# Side-chain preferences at a nanobody interface with a tail protein

Target, a tail protein from Syntrophorhabdus sp. PtaB.Bin047 (possibly a single domain): MSIEIADIRDALITQLKADTDITDIFSTRIDYGLGRNITQNMLPSCIRIVQLGRGVTATDAEIEAEFGSGYTWVWAHYRLHVIAIFEQSNEKTAEDAESDYDRKLRKAITKDRELGGLVTDIDIGRTVFRTHPEKDSTHYVILEITALTHERSDVR

Starting nanobody: QVQLVESGGGSVQAGGSLRLSCVASGDTFNISVMGWFRQAPGKEREGVAALLVYLDLPYYADSVKGRFTVSLDNAKNTVYLQMNSLKPEDTALYYCAASSSVDVDKFFGGEIDYWGQGTQVTVSA

In silico complex, binder last:
């Protein structure tokens, strides 16, 4: 079966839900999809996973030639964001939480960098902290995720 | 590479409305913020509105807050700027802009990866 970005999204959710440091904060409020409005089932804190897309990084012409199968092997990257969302009115407490959540998310995501063998590796890029533009008690911790795969492709 | 193509500019009397469109094409999966800048004659280019695309969160310059709305049509890779209650001071060349960074503050500071060619908006008294 081919790899889909949704499979990577779902594996990330499963891995986060298996981490006690994560579930102590976010409980079972770890899901995909995100909109502008914060809904009641997201409070007081949640994790949302947003899928961005897939790109081909490189084509492995040596493997293709050696096997003579007519398939092309490619290195692909899948971009996703892992986003912690939480309510906190106290600015200093919010800053401490942002740092704590960044650290715990990075640890949980890298505990199995292969997502049970679904991908070759996961890279965590930068973390960005934001507040909601109209509600300064709503905070976002955004981790940029790149999943690397080596895939057989019918498309050259 | 990403290409941005604006449309919808024109002339309107004060108090009127215009909607600008910006179609993004190319390797758009790396875009995290899209938005609009403007440059009036003799002035520096300034940020007008920004949308943190995947969160659908809009941010605005104070001068346009309440009058302008930035929005996205994901199916068409198109960002809109709805401009209501237009004033002569809004007269400018409007640019679509996109950045791979999720940092909206840096976006408004002009850290932009892709620029459109601009579309003219003229508001007469």
């Amino acid at each position: 079966m081919s790899i889909e970005i949704a499979d990577i999204r779902d594996a990330l959710i499963t891995q986060l839900k298996a981490d006690t440091d994560i579930t102590d904060i976010f409980s079972t409020r770890i899901d995909y999809g995100l909109g502008r409005n914060i809904t009641q089932n997201m409070l007081p804190s949640c994790i949302r996973i947003v899928q961005l897309g897939r790109g081909v990084t490189a084509t492995d012409a040596e493997i293709e030639a050696e096997f003579g199968s007519g398939y092309t092997w490619v290195w692909a990257h899948y971009r996703l964001h892992v986003i912690a969302i939480f309510e906190q009115s106290n600015e200093k407490t919010a800053e401490d939480a942002e740092s704590d959540y960044d650290r715990k998310l990075r640890k949980a995501i890298t505990k199995d960098r292969e997502l049970g063998g679904l991908v070759t590796d996961i890279d965590i890029g930068r973390t960005v902290f934001r507040t909601h533009p109209e509600k300064d008690s709503t905070h976002y911790v955004i981790l940029e995720i790149t999943a690397l795969t080596h895939e057989r492709s019918d498309v050259r | 590479q990403v290409q941005l193509v604006e449309s919808g500019g024109g002339s309107v009397q004060a108090g009127g409305s215009l909607r600008l469109s910006c179609v993004a094409s190319g390797d758009t999966f790396n875009i995290s913020v899209m938005g609009w800048f403007r440059q009036a004659p003799g002035k520096e280019r300034e940020g007008v509105a920004a949308l943190l695309v995947y969160l659908d969160l809009p941010y605005y310059a104070d001068s346009v807050k309440g009058r302008f709305t930035v929005s996205l049509d994901n199916a068409k890779n198109t960002v809109y700027l709805q401009m209501n209650s237009l004033k002569p001071e809004d007269t400018a060349l409007y640019y679509c802009a996109a950045s791979s960074s999720v940092d909206v503050d840096k976006f408004f500071g002009g850290e932009i990866d892709y620029w459109g060619q601009g579309t003219q908006v003229t508001v007469s008294a």

The site lay across the target's strands and adjoining loops, where hydrophobic residues such as Val50, Ile83, Val128 and Ile142 mixed with Arg36, Arg79, Arg126 and Arg130. All three of the nanobody's binding loops, CDR1 to CDR3, reached it. Numbering runs sequentially along each chain and follows no antibody scheme.

Every structure and outcome here came from computational prediction, and none from an assay. Each design was built on and compared with the current lead, initially the starting nanobody. Mutated residues always belong to the nanobody, and the partners they contact to the target.

## CDR2 and its neighbouring loops

The first design combined p.Leu52Asp and p.Tyr54Thr in CDR2. Nanobody Leu52 had grazed Arg130 and Ile142, while Tyr54 rested on Val50. The pair was expected to reduce affinity, and no reliable complex emerged. A charge beside Ile142 or the loss of the aromatic ring could have been responsible.

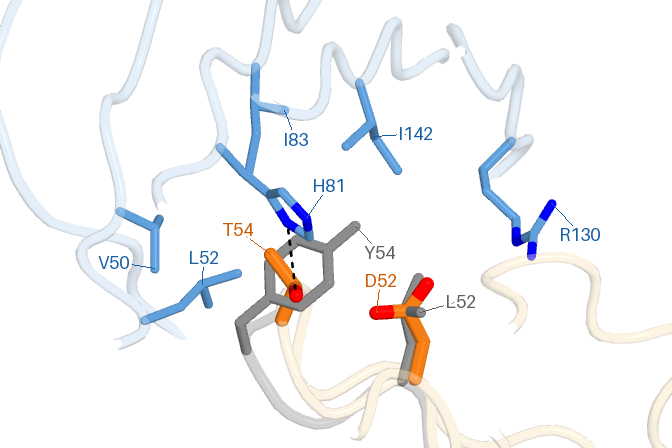
Mutations p.Leu52Asp and p.Tyr54Thr near target Val50, Arg130 and Ile142, with old side chains gray, new ones orange and target residues blue. Each close-up shows one of several predicted models, with close polar atoms joined by dashes; some don't hold up in repeat predictions, and the text doesn't count them.

Leu55 in CDR2 packed against Leu34, Ile83 and Tyr140, and Val102 in CDR3 against His81 and Val128. With p.Leu55Trp and p.Val102Tyr, the nanobody was expected to be a much weaker binder. Its position became uncertain, perhaps because one or both large rings crowded spaces that had suited smaller side chains.

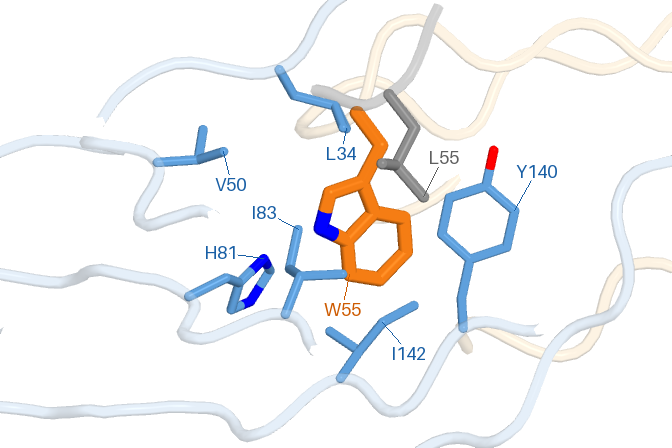
Mutation p.Leu55Trp among target Leu34, Ile83 and Tyr140.

In CDR3, p.Ser100Leu replaced a serine that only brushed Arg79. Predicted affinity was essentially unchanged. Leu100 made a backbone hydrogen bond to Arg79, and nanobody Phe29 gained contact with Arg54, but these additions did not displace the current lead.

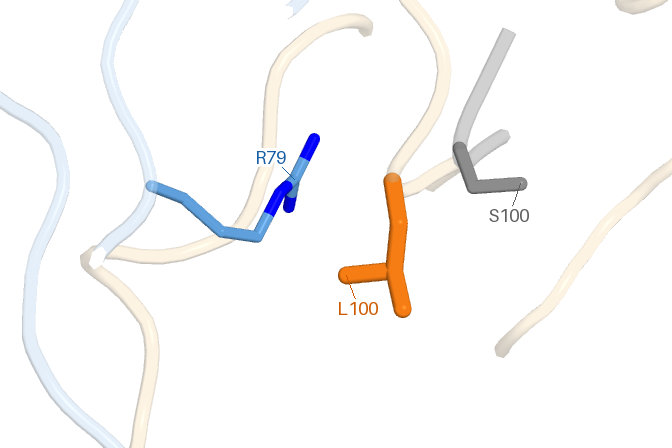
Mutation p.Ser100Leu beside target Arg79.

Mutations p.Asp56Glu and p.Tyr59Arg altered two polar CDR2 contacts: the salt bridge from Asp56 to Arg36, and the hydrogen bond from Tyr59 to the backbone of Thr131. A weaker binder was expected, and its docking was unresolved. Glutamate preserved the charge, whereas the new arginine may have been repelled by target Arg130.

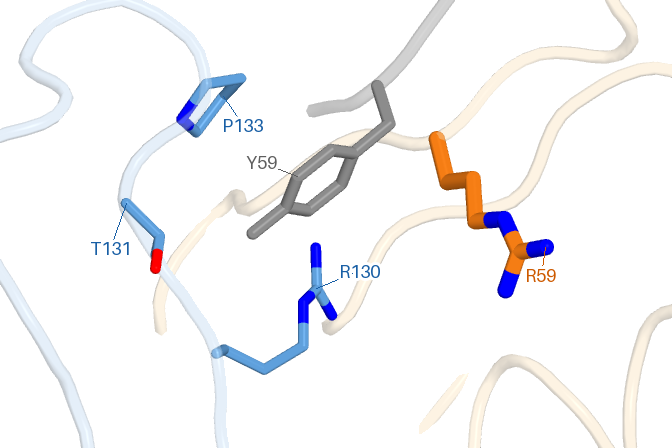
Mutation p.Tyr59Arg near target Arg130, Thr131 and Pro133.

Another design joined p.Phe29Trp, at a CDR1 residue lying on target Leu52 and Gly53, to p.Val102Tyr, at the valine facing His81 and Val128. It was expected to reduce affinity and yielded no dependable structure. Both designs carrying Tyr102 had now fared poorly, although each also carried a new tryptophan.

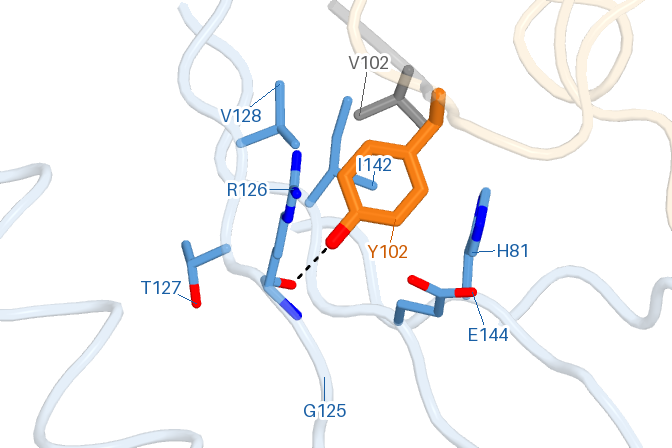
Mutation p.Val102Tyr near target His81, Val128, Ile142 and Glu144.

The combination of p.Tyr54His and p.Asp103Met changed the ring on Val50 and removed an aspartate paired with Arg130. This nanobody was expected to bind more weakly and could not be placed with confidence. Losing the salt bridge was a plausible cause, though the histidine may have contributed.

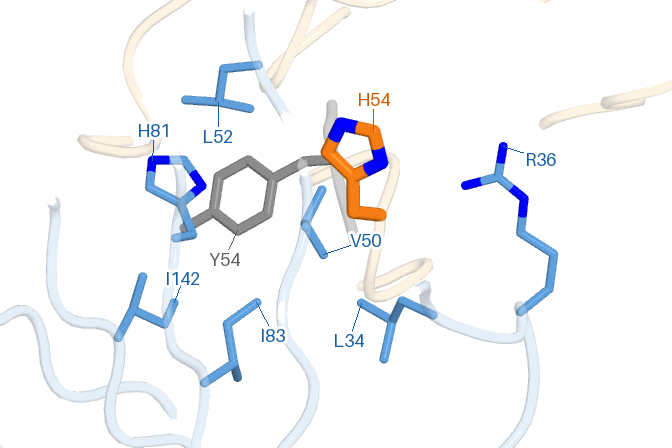
Mutation p.Tyr54His near target Val50, Leu52, His81 and Ile83.

On its own, p.Tyr59Phe removed just the hydroxyl from the tyrosine bonded to the Thr131 backbone. Affinity was expected to fall, and the binding arrangement was uncertain. Since the ring remained, the hydrogen bond probably helped to position CDR2, which would also fit the earlier result with arginine here.

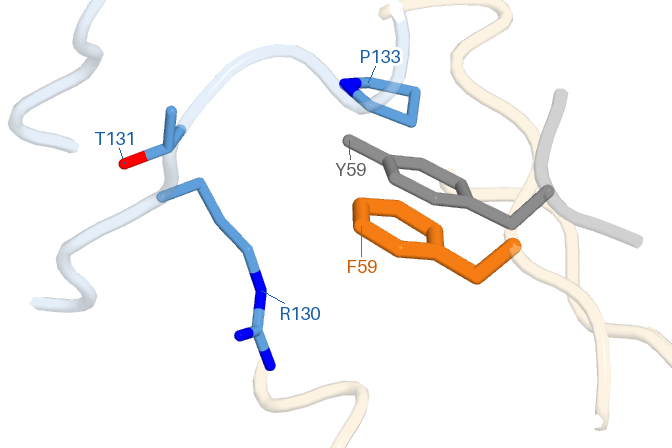
Mutation p.Tyr59Phe beside target Arg130, Thr131 and Pro133.

Leu57 nestled against His132, Pro133 and Tyr140, and p.Leu57Ile exchanged it for its isomer. The result was expected to be a weaker binder, with no trustworthy model of the contact. Isoleucine is similarly hydrophobic but branches nearer the backbone, so shape probably mattered here.

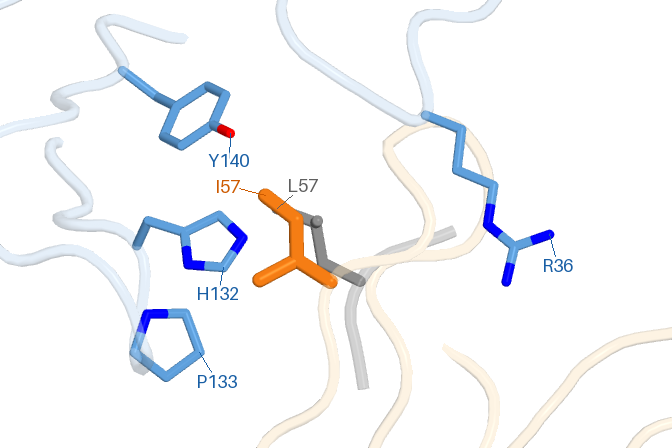
Mutation p.Leu57Ile beside target His132, Pro133 and Tyr140.

## The surface around His81

Ser32 in CDR1 lightly touched Arg79 and His81, and Tyr54 lay on Val50. Replacing them through p.Ser32Thr and p.Tyr54Asn was expected to leave affinity about the same, so neither was retained. Thr32 still grazed His81, and Asn54 still packed on Val50. A ring at position 54 thus seemed dispensable in this setting, cautioning against blaming that position alone for earlier losses.

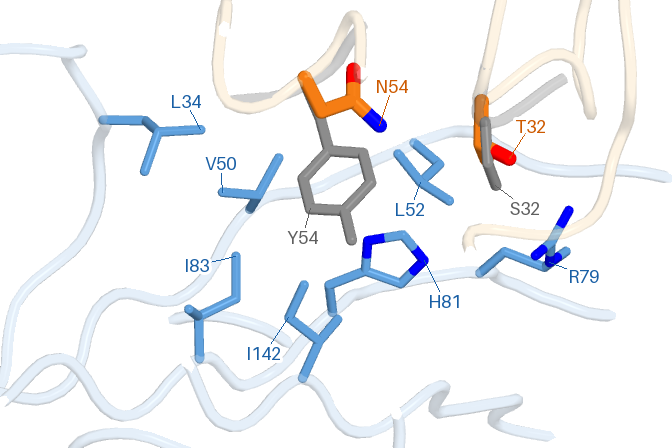
Mutations p.Ser32Thr and p.Tyr54Asn near target Val50, Arg79 and His81.

Mutation p.Ser32Ile enlarged that same serine beside Arg79 and His81, while p.Leu55Lys put a charge at the leucine touching Leu34, Ile83 and Tyr140. Together they were expected to reduce affinity sharply, and no convincing complex formed in the prediction. Burying lysine among hydrophobic groups would be costly, although Ile32 could also have interfered.

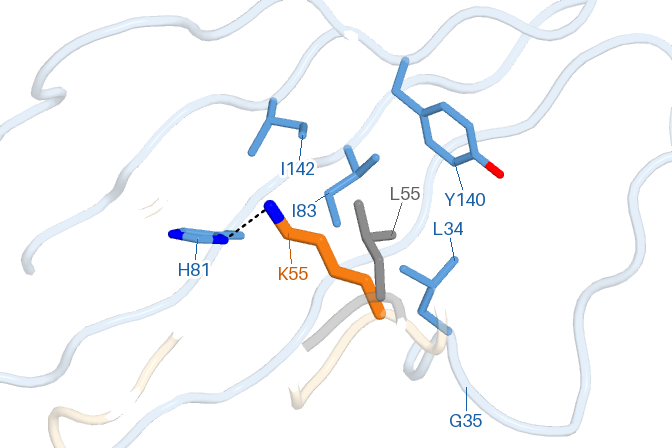
Mutation p.Leu55Lys among target Leu34, Ile83 and Tyr140.

Next, p.Val102Pro replaced the CDR3 valine resting on His81 and Val128. It was expected to enhance affinity, and this design became the current lead. Pro102 kept both contacts and added Ile142 and Glu144, while nanobody Phe29 reached Arg54. The compact ring probably fitted the strand surface more fully and may also have stiffened the loop.

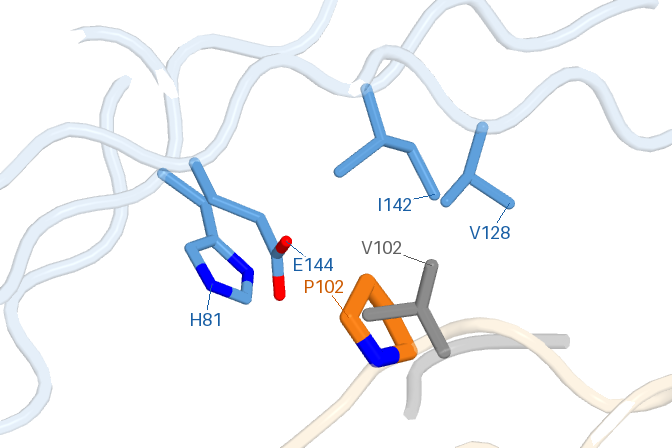
Mutation p.Val102Pro against target His81, Val128, Ile142 and Glu144.

Two CDR2 leucines became aromatic in p.Leu52Phe and p.Leu55Phe. The first had skimmed Arg130 and Ile142, and the second packed on Leu34 and Tyr140. A far weaker binder was expected, with no well-defined placement. Added bulk may have crowded the interface at either position.

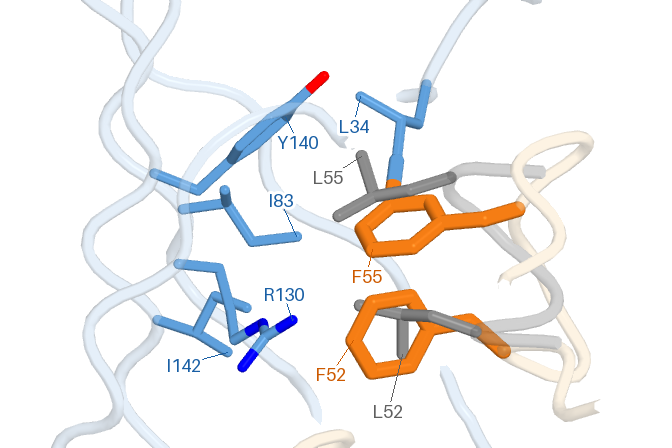
Mutations p.Leu52Phe and p.Leu55Phe near target Leu34, Arg130, Tyr140 and Ile142.

## Contacts with the target's arginines

Asp56 formed a salt bridge with Arg36, and Lys106 in CDR3 sat against the similarly charged Arg126. The design carrying p.Asp56Asn and p.Lys106Glu was expected to be a stronger binder and took over as the current lead. Glu106 formed a salt bridge with Arg126, whereas Asn56 kept only a faint contact with Arg36. Nanobody Tyr54 gained Leu34, and Phe29 lost Gly53 and Arg54. Turning repulsion into attraction was the likeliest benefit, though the mutations were not tested singly.

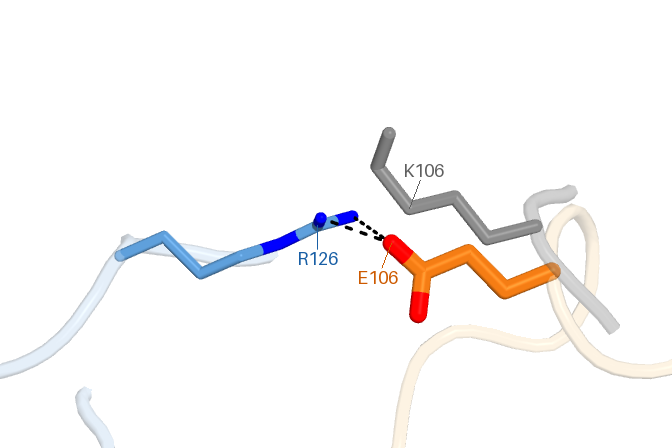
Mutation p.Lys106Glu beside target Arg126.

The reversion p.Asn56Asp, at the residue grazing Arg36, was combined with p.Ser100Leu, where the backbone bonded to Arg79. No appreciable change in affinity was expected, and the current lead stayed. Asp56 recovered its salt bridge, Leu100 only brushed Arg79 and His81, and nanobody Phe29 regained Gly53. The Arg36 bridge appeared to add little, unless the change at position 100 offset it.

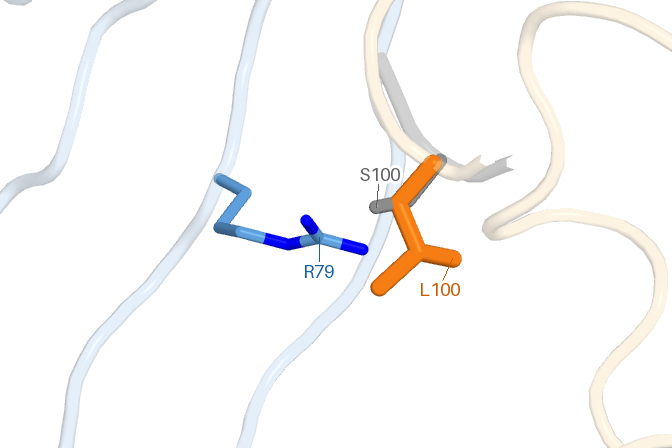
Mutation p.Ser100Leu near target Arg79.

Val104 in CDR3 packed against Arg130, and p.Val104Asn made this position polar. The mutation was expected to reduce affinity greatly. Asn104 still packed on Arg130 and added a hydrogen bond to it, while nanobody Tyr59 lost contact with Pro133. The contacts scarcely explained so large a loss, but valine may have better suited the arginine's hydrocarbon stem.

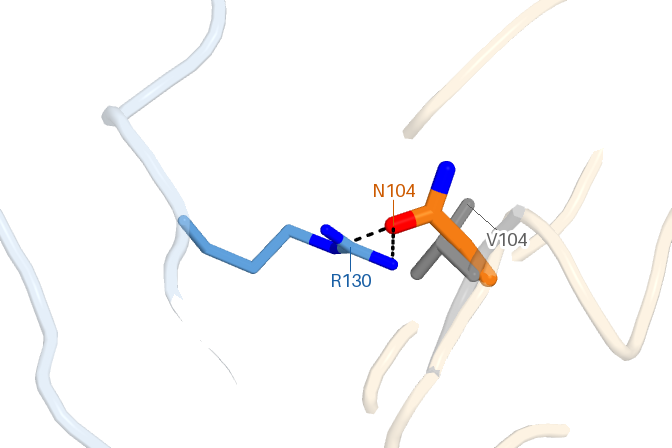
Mutation p.Val104Asn against target Arg130.

## Packing across the strands

In the current lead, Leu55 packed on Tyr140. Introducing p.Leu55Tyr alone was expected to give a weaker binder. Tyr55 hydrogen-bonded to His81 and packed on Ile83 and Ile142, and nanobody Phe29 regained Gly53 and Arg54. However, neighbouring Tyr54 lost Leu34 and both its packing and hydrogen bond with His81. The larger residue apparently displaced its neighbour, consistent with the poor showing of every design that replaced Leu55.

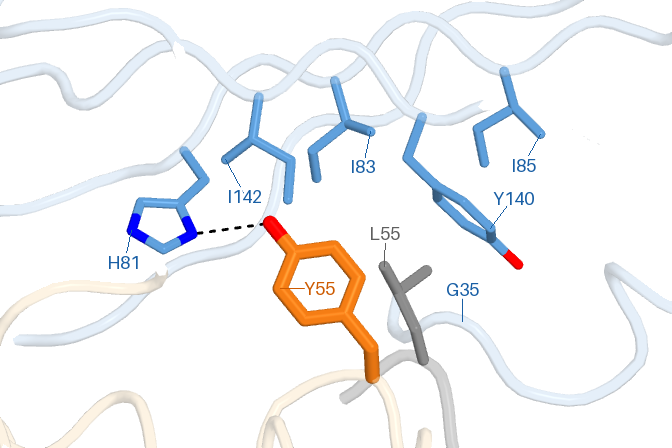
Mutation p.Leu55Tyr among target His81, Ile83, Tyr140 and Ile142.

Mutation p.Pro102Ser removed the ring that contacted His81, Val128, Ile142 and Glu144. A large drop in affinity was expected. Ser102 traded that packing for hydrogen bonds to Glu144, one involving backbone. Elsewhere in the nanobody, Phe29 gained Gly53 and Leu55 gained Ile83, while Tyr54 lost Leu34. Polar bonds seemed a poor substitute for a compact nonpolar fit.

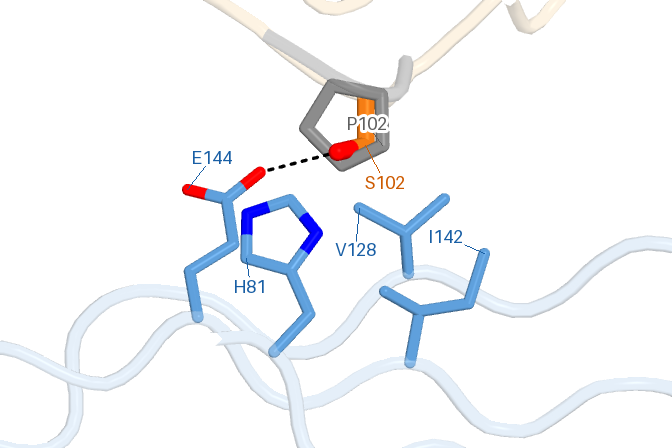
Mutation p.Pro102Ser near target His81, Val128, Ile142 and Glu144.

Phe29 rested on target Leu52, and the backbone of Ser100 bonded to Arg79. Together, p.Phe29Leu and p.Ser100Leu were expected to enhance affinity, making this design the current lead. Leu29 only grazed target Leu52, and Leu100 preserved the backbone bond, so the contacts did not explain the gain. Earlier designs with Leu100 had been neutral, which pointed to Leu29 or to the combination.

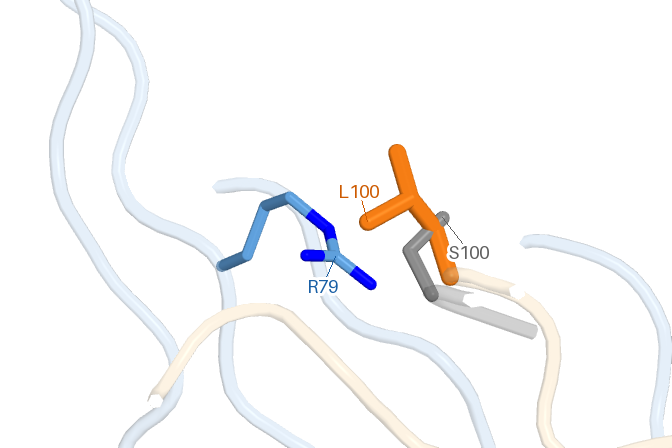
Mutation p.Ser100Leu next to target Arg79.

## What the target asked of a binder

The best design overall carried p.Phe29Leu, p.Asp56Asn, p.Ser100Leu, p.Val102Pro and p.Lys106Glu. It had a confidently modelled interface and was expected to be a much stronger binder than the starting nanobody.

Its sequence: QVQLVESGGGSVQAGGSLRLSCVASGDTLNISVMGWFRQAPGKEREGVAALLVYLNLPYYADSVKGRFTVSLDNAKNTVYLQMNSLKPEDTALYYCAASLSPDVDEFFGGEIDYWGQGTQVTVSA

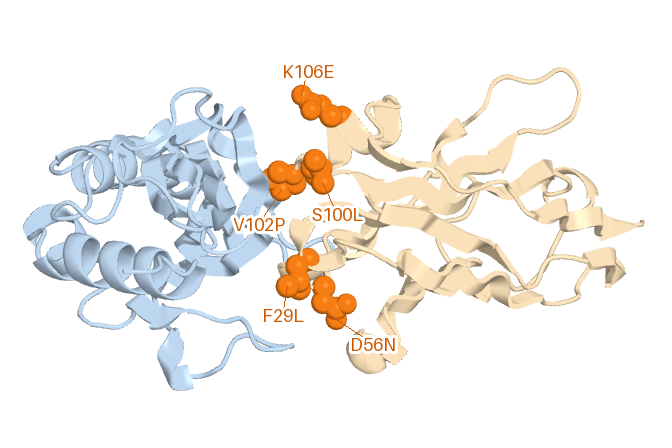
The whole final complex, with the target pale blue, the nanobody pale orange and side chains differing from the start as orange spheres.

The predictions favored closely fitting nonpolar side chains: nanobody Pro102 over His81, Val128 and Ile142, Leu55 against Leu34 and Tyr140, Leu57 against His132 and Pro133, and Val104 on Arg130. They also favored keeping the Tyr59 hydroxyl for the Thr131 backbone. Nanobody Tyr54 packed broadly in the best design, although asparagine had been tolerated there earlier.

Around this core, the modelled interface matched the target's arginines with acidic or polar partners. Nanobody Asp103 and Glu106 paired with Arg126, Asp105 paired with Arg130, and Asn30 and the backbone at position 100 bonded to Arg79. A salt bridge to Arg36 appeared optional.

The predictions disfavored isoleucine at nanobody position 57, phenylalanine at 59, tyrosine at 55, and small polar residues at 102 or 104, even when these added hydrogen bonds. Paired mutations argued more tentatively against other bulky or charged residues at 55, tyrosine at 102, and a positive charge facing Arg126.